# Nanobody Design Against a DUF4166 Domain-Containing Protein

A phenylalanine sits on a loop of the target, a DUF4166 domain-containing protein, beside strands bearing both polar and hydrophobic side chains. The starting binder, a 121-residue nanobody, is modelled against this surface. All structures and binding effects described here are computed, and none is measured.

Target sequence: MFVSVFDKKWEDLPKVLKKRYANRAYSDDLVIVDGNLDVHCSWLIYILKPLLKLFNVLVPHQGKNVPVSVSLLSKPDSDVVYFNRTFFFNGRKPYLFYSKMVRIKGDDVIEFMNFGIGWRMRCFYNGKKVVLQHKGYVWKLLGILVPLPLNLLIGKGYAEEEAISDNEFRMYFEIRHRLFGKIYGYDGNFIIRE

Starting nanobody: QVQLQESGGGLVQPGGSLRLSCAASGRTFSIDLMSWFRQAPGKEREFVATADGSTGRTFYADSVQGRFTVSRDNAKNTVYLQMNSLKPEDTAVYYCAIALPGGTYSVYQYWGQGTQVTVSS

Folding the sequences together gives this model.
């Protein structure tokens, strides 16, 4: 899957990012990453918390150095990569965040959450970092992608991943609202589990 | 129909050990959270431990860290809780629960009936 997304830049990826993006379409490939994230929630996230939990579109809890494990799973009958993220917030039960990533064309991908709600993005390597750049929000309804005008309500997402070593990479994510600035994000390091 | 059946509860002296089992039936569970909760009389249900099927990671409440060990056998659809160095405050009904990917609020969709653990002289 991702070899096609990065295209000519695939060979330029650092080793750790080649491992992180190694999942092939129509395979049994499994990649597990373990790490710790600082998770930031603004006051707006707390107001929207019941809705965000209902649709499982964000992890609506704040914490520092939160243990996180992610399984990236391919299936033999699909070109989809399935993400199972588990957050271990201190003093709370584990929070499970499920999503799946689909390639549309070229470097255009969508990460789908519950009920067909998706974050559409361009995924590319800029020579230093993998960048996930916001292209909007969509809803998959009966096989058709319907654009959702949610930028004004919840802001624009942005993510990047950068190699630290041959087995460790940094993950950064934010949602930035035009009026309220950064309202959500996480930042931390992951190690590829062998 | 998914069913969870706990076993292994009982009466034990302080400092003793018990091993709880929870067998799941009705479907295959491989990428889910299999977790243990407990409820003491007059108290709210609390999280004890979890075994994450998708990553193989385990996680424990602070009150049981280092004394309890959770494990799972995916071939048998079973999760275990090894409880060592038991204390009177561990006395509770212990529940097995499963949370599936795609659930809301990290909701546990399936619950067992519970098994009593009593730690007393």

Residues are numbered sequentially along each chain, without an antibody numbering scheme. The nanobody meets the target through two of its binding loops, CDR2 and CDR3, and part of its framework. Each candidate makes one mutation in the best design so far and is compared with that design.

## 1. Tyr108Trp

Binder Tyr108, in CDR3, rests against target Lys93. The Tyr108Trp variant is assessed, and the predicted verdict is detrimental. The model cannot place it reliably on the target. The larger indole ring may fit poorly beside the lysine, and tyrosine stays.

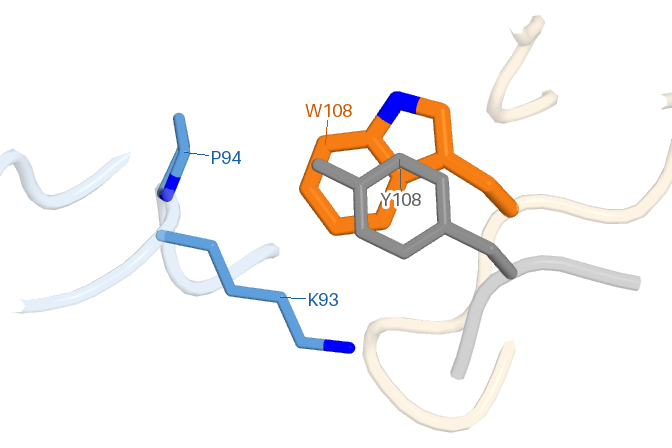
Tyr108Trp near target Lys93 and Pro94, with the old side chain in gray, the new one in orange and target residues in blue. Here and below, any dashes link polar atoms that lie close in one sampled model; a bond that most other predictions lack is treated as absent in the text.

## 2. Phe59Met

Binder Phe59, in CDR2, lies against the target's loop phenylalanine, Phe88. Phe59Met is a probable large impairment of predicted binding. No dependable complex emerges. Methionine is also hydrophobic, so the result suggests that this contact needs the flat, rigid surface of a ring.

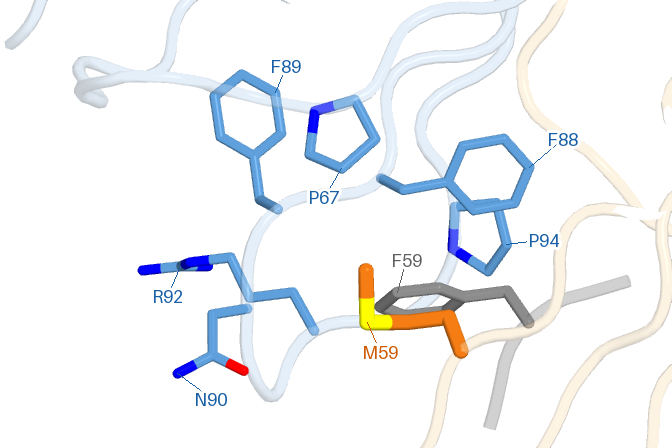
Phe59Met with nearby target residues including Pro67, Phe88 and Pro94.

## 3. Thr50Met

Binder Thr50, in CDR2, touches target Pro94. In the presence of Thr50Met, predicted binding appears greatly enhanced. Met50 keeps the Pro94 contact and also reaches target Thr86 and Phe88. Its longer, nonpolar chain probably fills space that threonine leaves open.

The nanobody also shifts on the target. Binder Ile31 now meets target Leu73, while binder Ser54 leaves target Asn84 to touch Leu30 and form a hydrogen bond with Ser71. Binder Asp52 loses its hydrogen bond to target Thr86, and binder Thr55 loses its packing against target Ser69. This candidate becomes the best design so far.

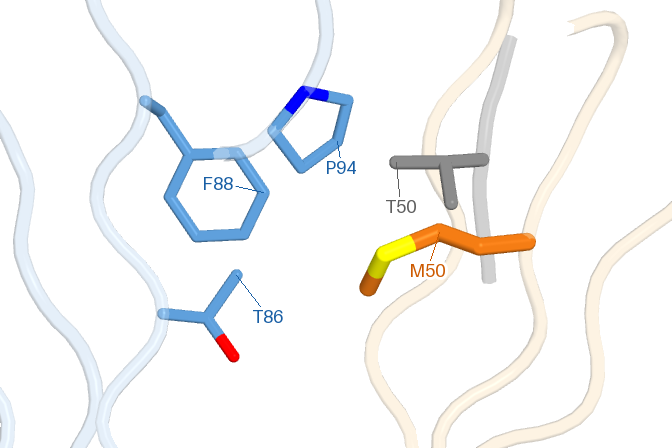
Thr50Met with target Thr86, Phe88 and Pro94.

## 4. Ser54Gly

Binder Ser54, in CDR2, now touches target Leu30 and hydrogen bonds to target Ser71. The Ser54Gly variant is set against the best design so far, and its predicted binding is far inferior. Its position on the target is uncertain. Glycine has no side chain, and the missing hydroxyl is a likely cause.

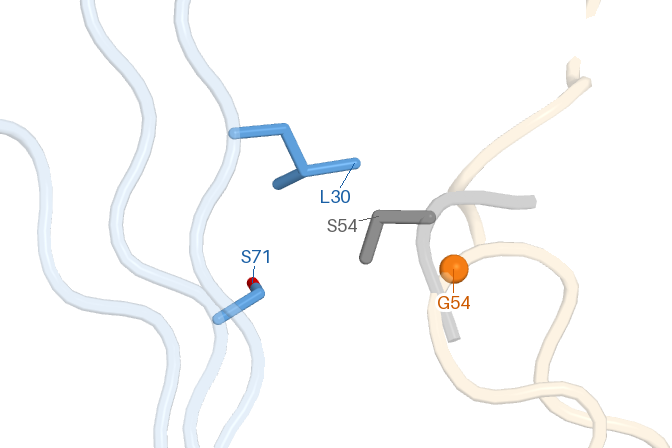
Ser54Gly with target Leu30 and Ser71.

## 5. Thr55Ser

Binder Thr55, in CDR2, forms a hydrogen bond through its backbone with target Arg193. For Thr55Ser, the computed verdict is strongly detrimental. The model settles on no clear binding arrangement. Serine could make the same backbone bond, so that contact does not explain the result. Threonine's branched shape may help position the loop.

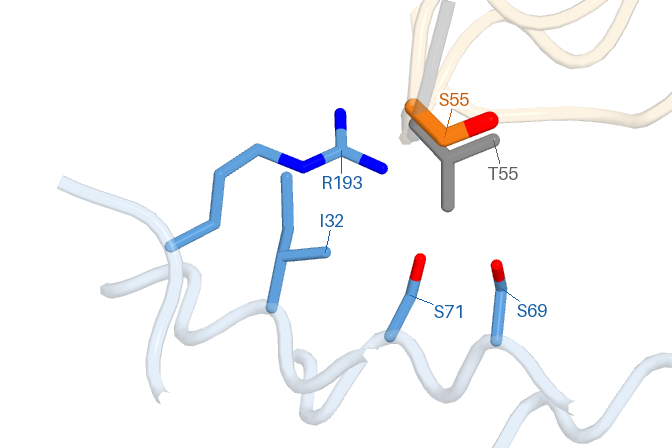
Thr55Ser, with the variant laid onto the earlier design's pose, near target Ile32, Ser69, Ser71 and Arg193.

## 6. Tyr105Phe

Binder Tyr105, in CDR3, sits against target Phe115. Tyr105Phe is a probable impairment of modelled binding. The new ring still meets Phe115, so the contacts leave the loss unexplained. Tyrosine, with its hydroxyl, is retained.

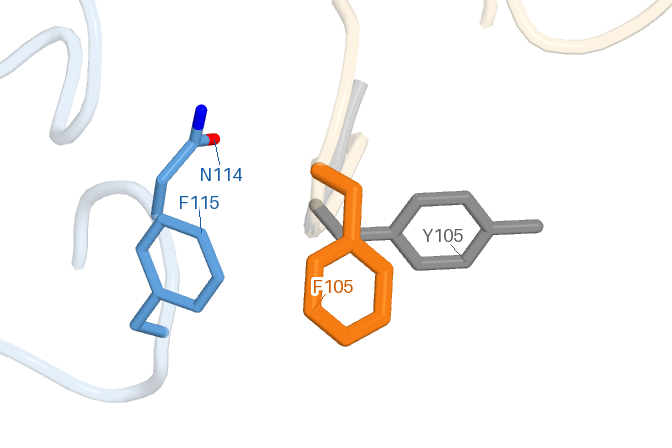
Tyr105Phe with target Asn114 and Phe115.

## 7. Ala99Phe

Binder Ala99, in CDR3, contacts target Tyr98. With Ala99Phe, predicted binding appears greatly diminished. The variant finds no convincing placement. Although two aromatic rings can pack well together, a space that suits a methyl group may be too small for phenylalanine.

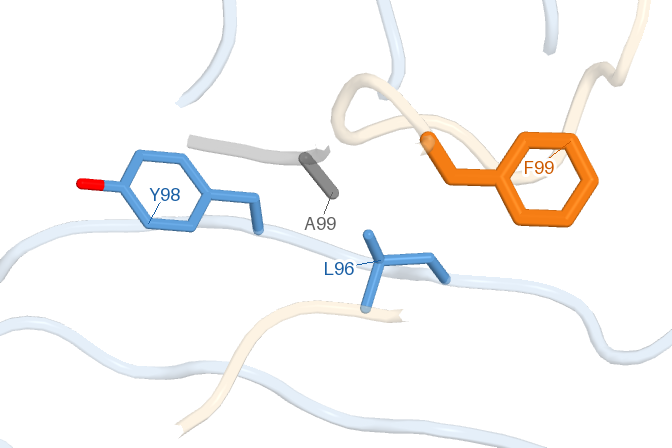
Ala99Phe with target Leu96 and Tyr98.

## 8. Gly103Glu

Binder Gly103, in CDR3, only grazes target Tyr98 to Lys100 and Phe112 to Asn114. Compared with the best design so far, Gly103Glu is inferior in predicted binding. Glu103 lies against target Lys100 and forms a salt bridge with it. The charge pair apparently does not repay the cost of replacing glycine, perhaps through crowding or lost backbone freedom.

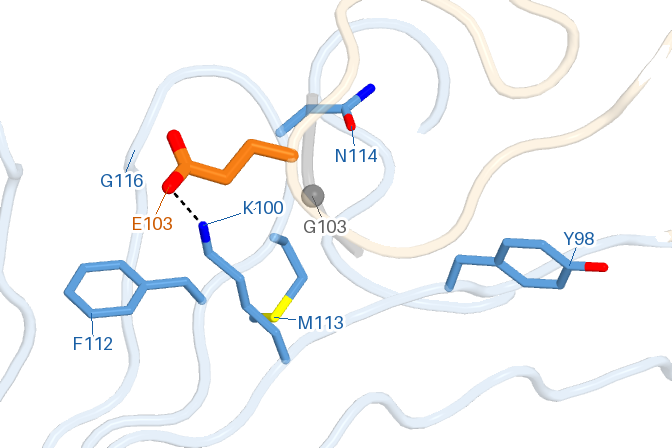
Gly103Glu with target residues including Tyr98, Lys100, Phe112 and Asn114.

## 9. Gly103Lys

Gly103Lys puts a positive charge at the same CDR3 position, where glycine skims target Lys100 and its neighbours. The predicted verdict is strongly detrimental. No reliable complex is obtained. Both charges fare worse than glycine, which suggests that a long side chain is itself costly. Repulsion from Lys100 could explain the greater penalty for lysine.

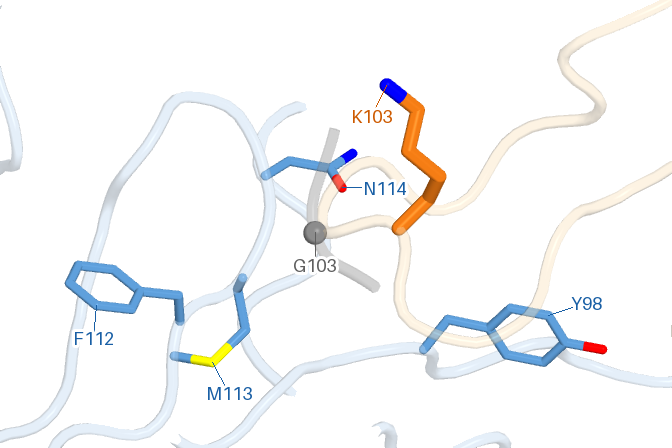
Gly103Lys, with the variant laid onto the earlier design's pose, near target Tyr98, Phe112, Met113 and Asn114.

## 10. Ser106Thr

Binder Ser106, in CDR3, makes only a glancing contact with target Asn114. Ser106Thr is a probable large impairment of computed binding. Thr106 holds no consistent contact with the target, and binder Ser54, over in CDR2, loses its contact with target Leu30. The added methyl group may disturb CDR3 and with it the seating of the whole nanobody.

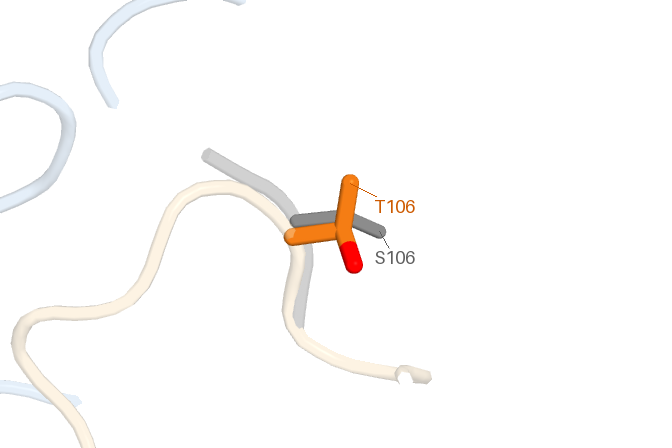
Ser106Thr, with no target residue close enough to be drawn.

## 11. Gly102Ala

Binder Gly102, in CDR3, brushes target Tyr82, Asn84 and Tyr98 to Lys100. In the presence of Gly102Ala, predicted binding appears sharply diminished. The model cannot say with confidence where the variant sits. Even a methyl group may be too much here, or the loop may need a backbone conformation that glycine adopts most easily.

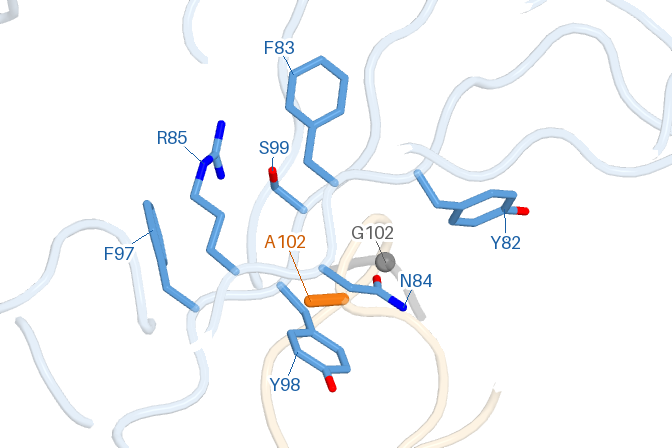
Gly102Ala, with the variant laid onto the earlier design's pose, near target residues including Tyr82, Asn84 and Tyr98.

## 12. Thr55Glu

Thr55Glu changes the CDR2 residue whose backbone bonds to target Arg193. Set against the best design so far, its predicted binding is far inferior. No well-defined complex forms in the model, although glutamate could in principle pair with arginine. Both serine and glutamate lack threonine's branch next to the backbone, which supports the idea that shape matters here.

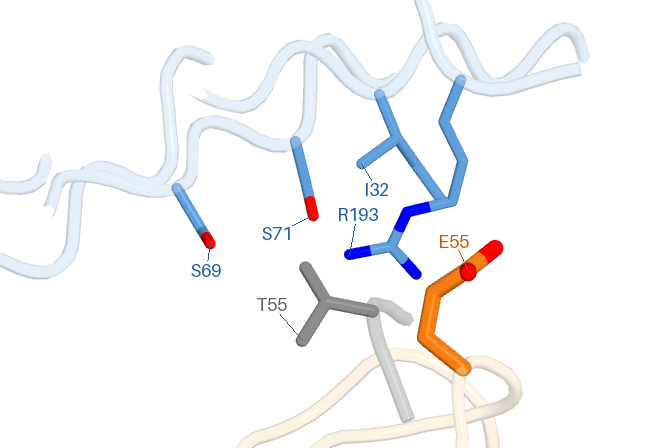
Thr55Glu, with the variant laid onto the earlier design's pose, near target Ile32, Ser69, Ser71 and Arg193.

## 13. Asp52Leu

Binder Asp52, in CDR2, has had only slight contact with target Thr86 since the nanobody shifted. For Asp52Leu, the predicted verdict is strongly detrimental. The variant has no trustworthy placement, and so slight a contact hardly explains this. Aspartate often braces a turn by bonding to nearby backbone groups, which leucine cannot do.

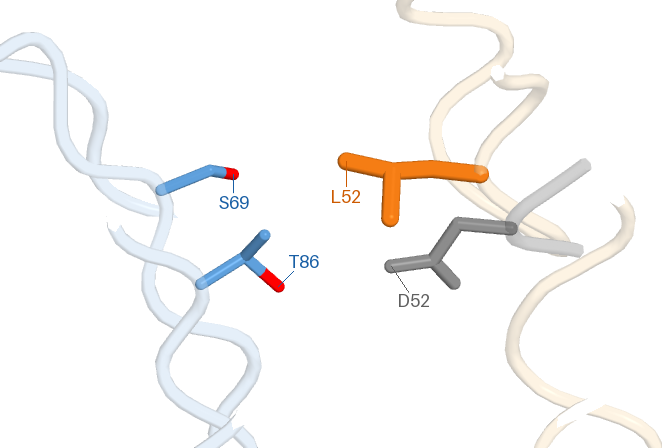
Asp52Leu with target Ser69 and Thr86.

## 14. Ser54Pro

Ser54Pro replaces the CDR2 serine that touches target Leu30 and bonds to target Ser71. The mutation is a probable large impairment of predicted binding. The binding arrangement is left unresolved. Proline lacks the hydroxyl, as glycine does, and its ring may also distort the loop.

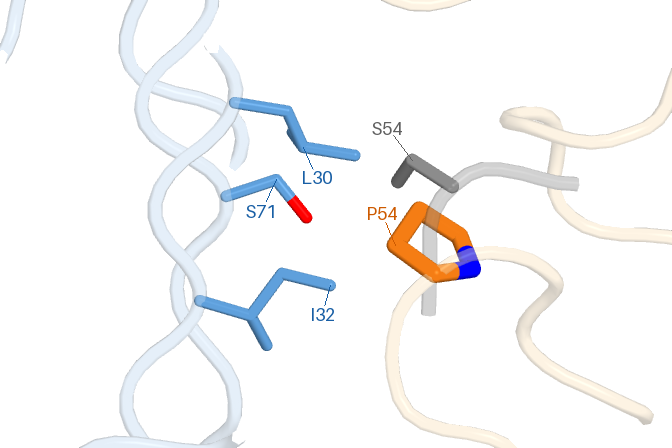
Ser54Pro with target Leu30, Ile32 and Ser71.

## 15. Ser54Val

Ser54Val places a small hydrophobic group at the same position, where serine meets target Leu30 and Ser71. With this mutation, modelled binding appears greatly diminished. Again the model gives no firm placement. Valine might suit Leu30, but like glycine and proline it has no side-chain group that can bond to Ser71. That shared lack is the simplest explanation for all three results.

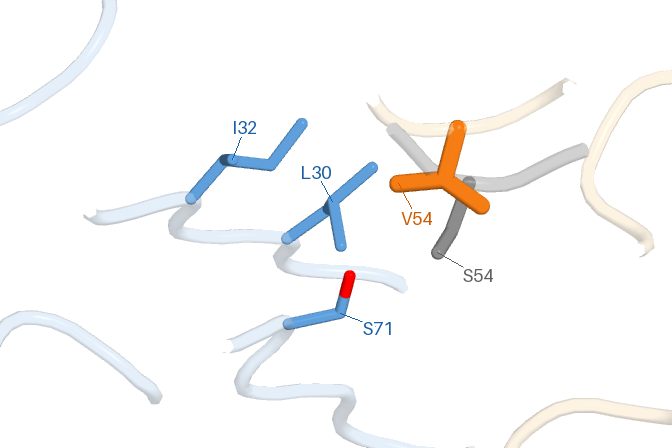
Ser54Val with target Leu30, Ile32 and Ser71.

## 16. Gly56Asp

Binder Gly56, in CDR2, is in marginal contact with target Arg193. Against the best design so far, the predicted binding of Gly56Asp is far inferior. The variant cannot be positioned with confidence. Any attraction to the arginine is probably outweighed by the loss of glycine's flexibility in the loop.

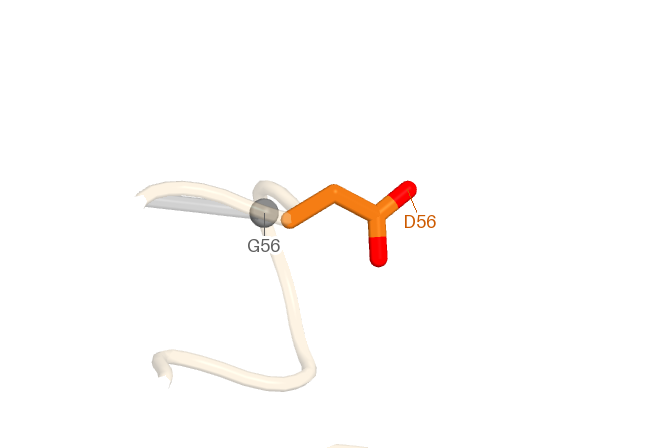
Gly56Asp, with the variant laid onto the earlier design's pose and no target residue close enough to be drawn.

## 17. Asp52Phe

Asp52Phe introduces an aromatic ring where the CDR2 aspartate lightly touches target Thr86. The computed verdict is strongly detrimental. No credible complex results. Leucine and phenylalanine are both bulkier than aspartate and nonpolar, so this position seems to need a small polar residue, possibly to support the loop.

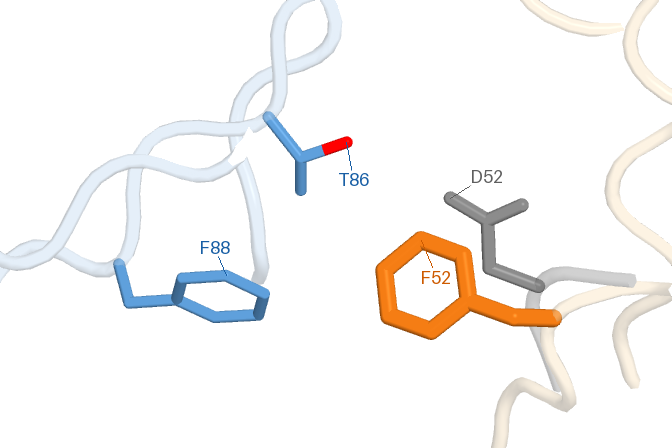
Asp52Phe, with the variant laid onto the earlier design's pose, near target Thr86 and Phe88.

## 18. Pro101Leu

Binder Pro101, in CDR3, rests against target Leu73 and Tyr82. Pro101Leu is a probable improvement in predicted binding. Leu101 lies against target Asn84 instead. The backbone of binder Gly102 gains hydrogen bonds to target Lys75 and Asn84, and binder Tyr105 gains a contact with target Asn114.

In exchange, binder Leu33 and Val107 lose contact with target Leu96, and binder Ala99 with target Tyr98. Removing the proline ring probably lets CDR3 settle where its backbone can bond to the target. The mutation is kept.

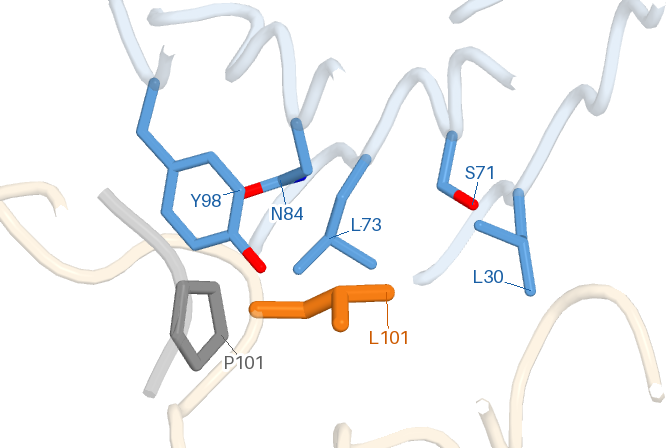
Pro101Leu, with the old binder laid onto the new pose, near target Leu30, Ser71, Leu73, Asn84 and Tyr98.

## The resulting design

The best design overall carries Thr50Met and Pro101Leu. Its predicted binding is far better than that of the starting nanobody, and its interface is modelled with confidence.

Final nanobody: QVQLQESGGGLVQPGGSLRLSCAASGRTFSIDLMSWFRQAPGKEREFVAMADGSTGRTFYADSVQGRFTVSRDNAKNTVYLQMNSLKPEDTAVYYCAIALLGGTYSVYQYWGQGTQVTVSS

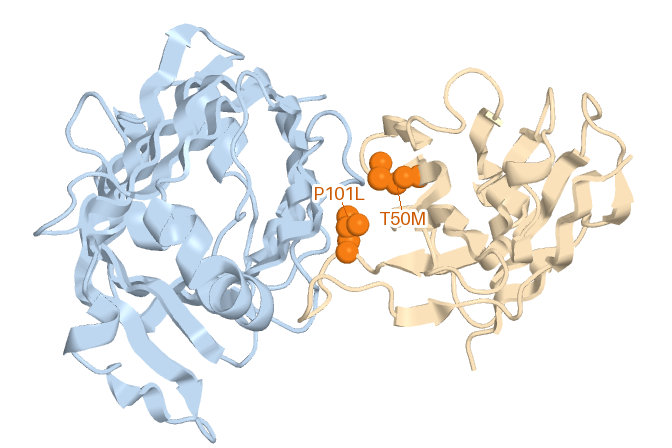
The whole final complex, with the target in pale blue, the binder in pale orange and the side chains that differ from the start as orange spheres.

## What the target wants from a binder

The predictions favor hydrophobic cover for target Phe88 and Pro94. Binder Met50 and Phe59 contact both, with a long nonpolar chain preferred at 50 and an aromatic ring at 59. Framework Phe47, which no candidate changes, adds contact with target Lys93 and Pro94.

Along the neighbouring strands, the predictions favor precisely placed polar groups. Binder Ser54 offers a hydroxyl to target Ser71, and the branched Thr55 touches target Ile32 while its backbone bonds to Arg193. Binder Arg57, also untested, forms a salt bridge with target Asp34, bonds to Ser69 and lies against Phe88.

In CDR3, they favor leucine over proline at 101, beside target Asn84, and glycine at 102, whose backbone bonds to target Lys75 and Asn84. Binder Tyr105 covers target Asn114 and Phe115, Ser106 bonds to target Asn56 and the backbone of Tyr98, and Tyr108 meets target Leu96. These last three residues each outperform a close relative, although the comparisons precede Pro101Leu.

The predictions argue against replacing binder glycines 56, 102 and 103, even to offer a complementary charge. They also disfavor a large ring at 99, bulky nonpolar residues at 52 and loss of the hydroxyl at 54. A residue that makes little contact with this target may still be important to the shape of the loop that does.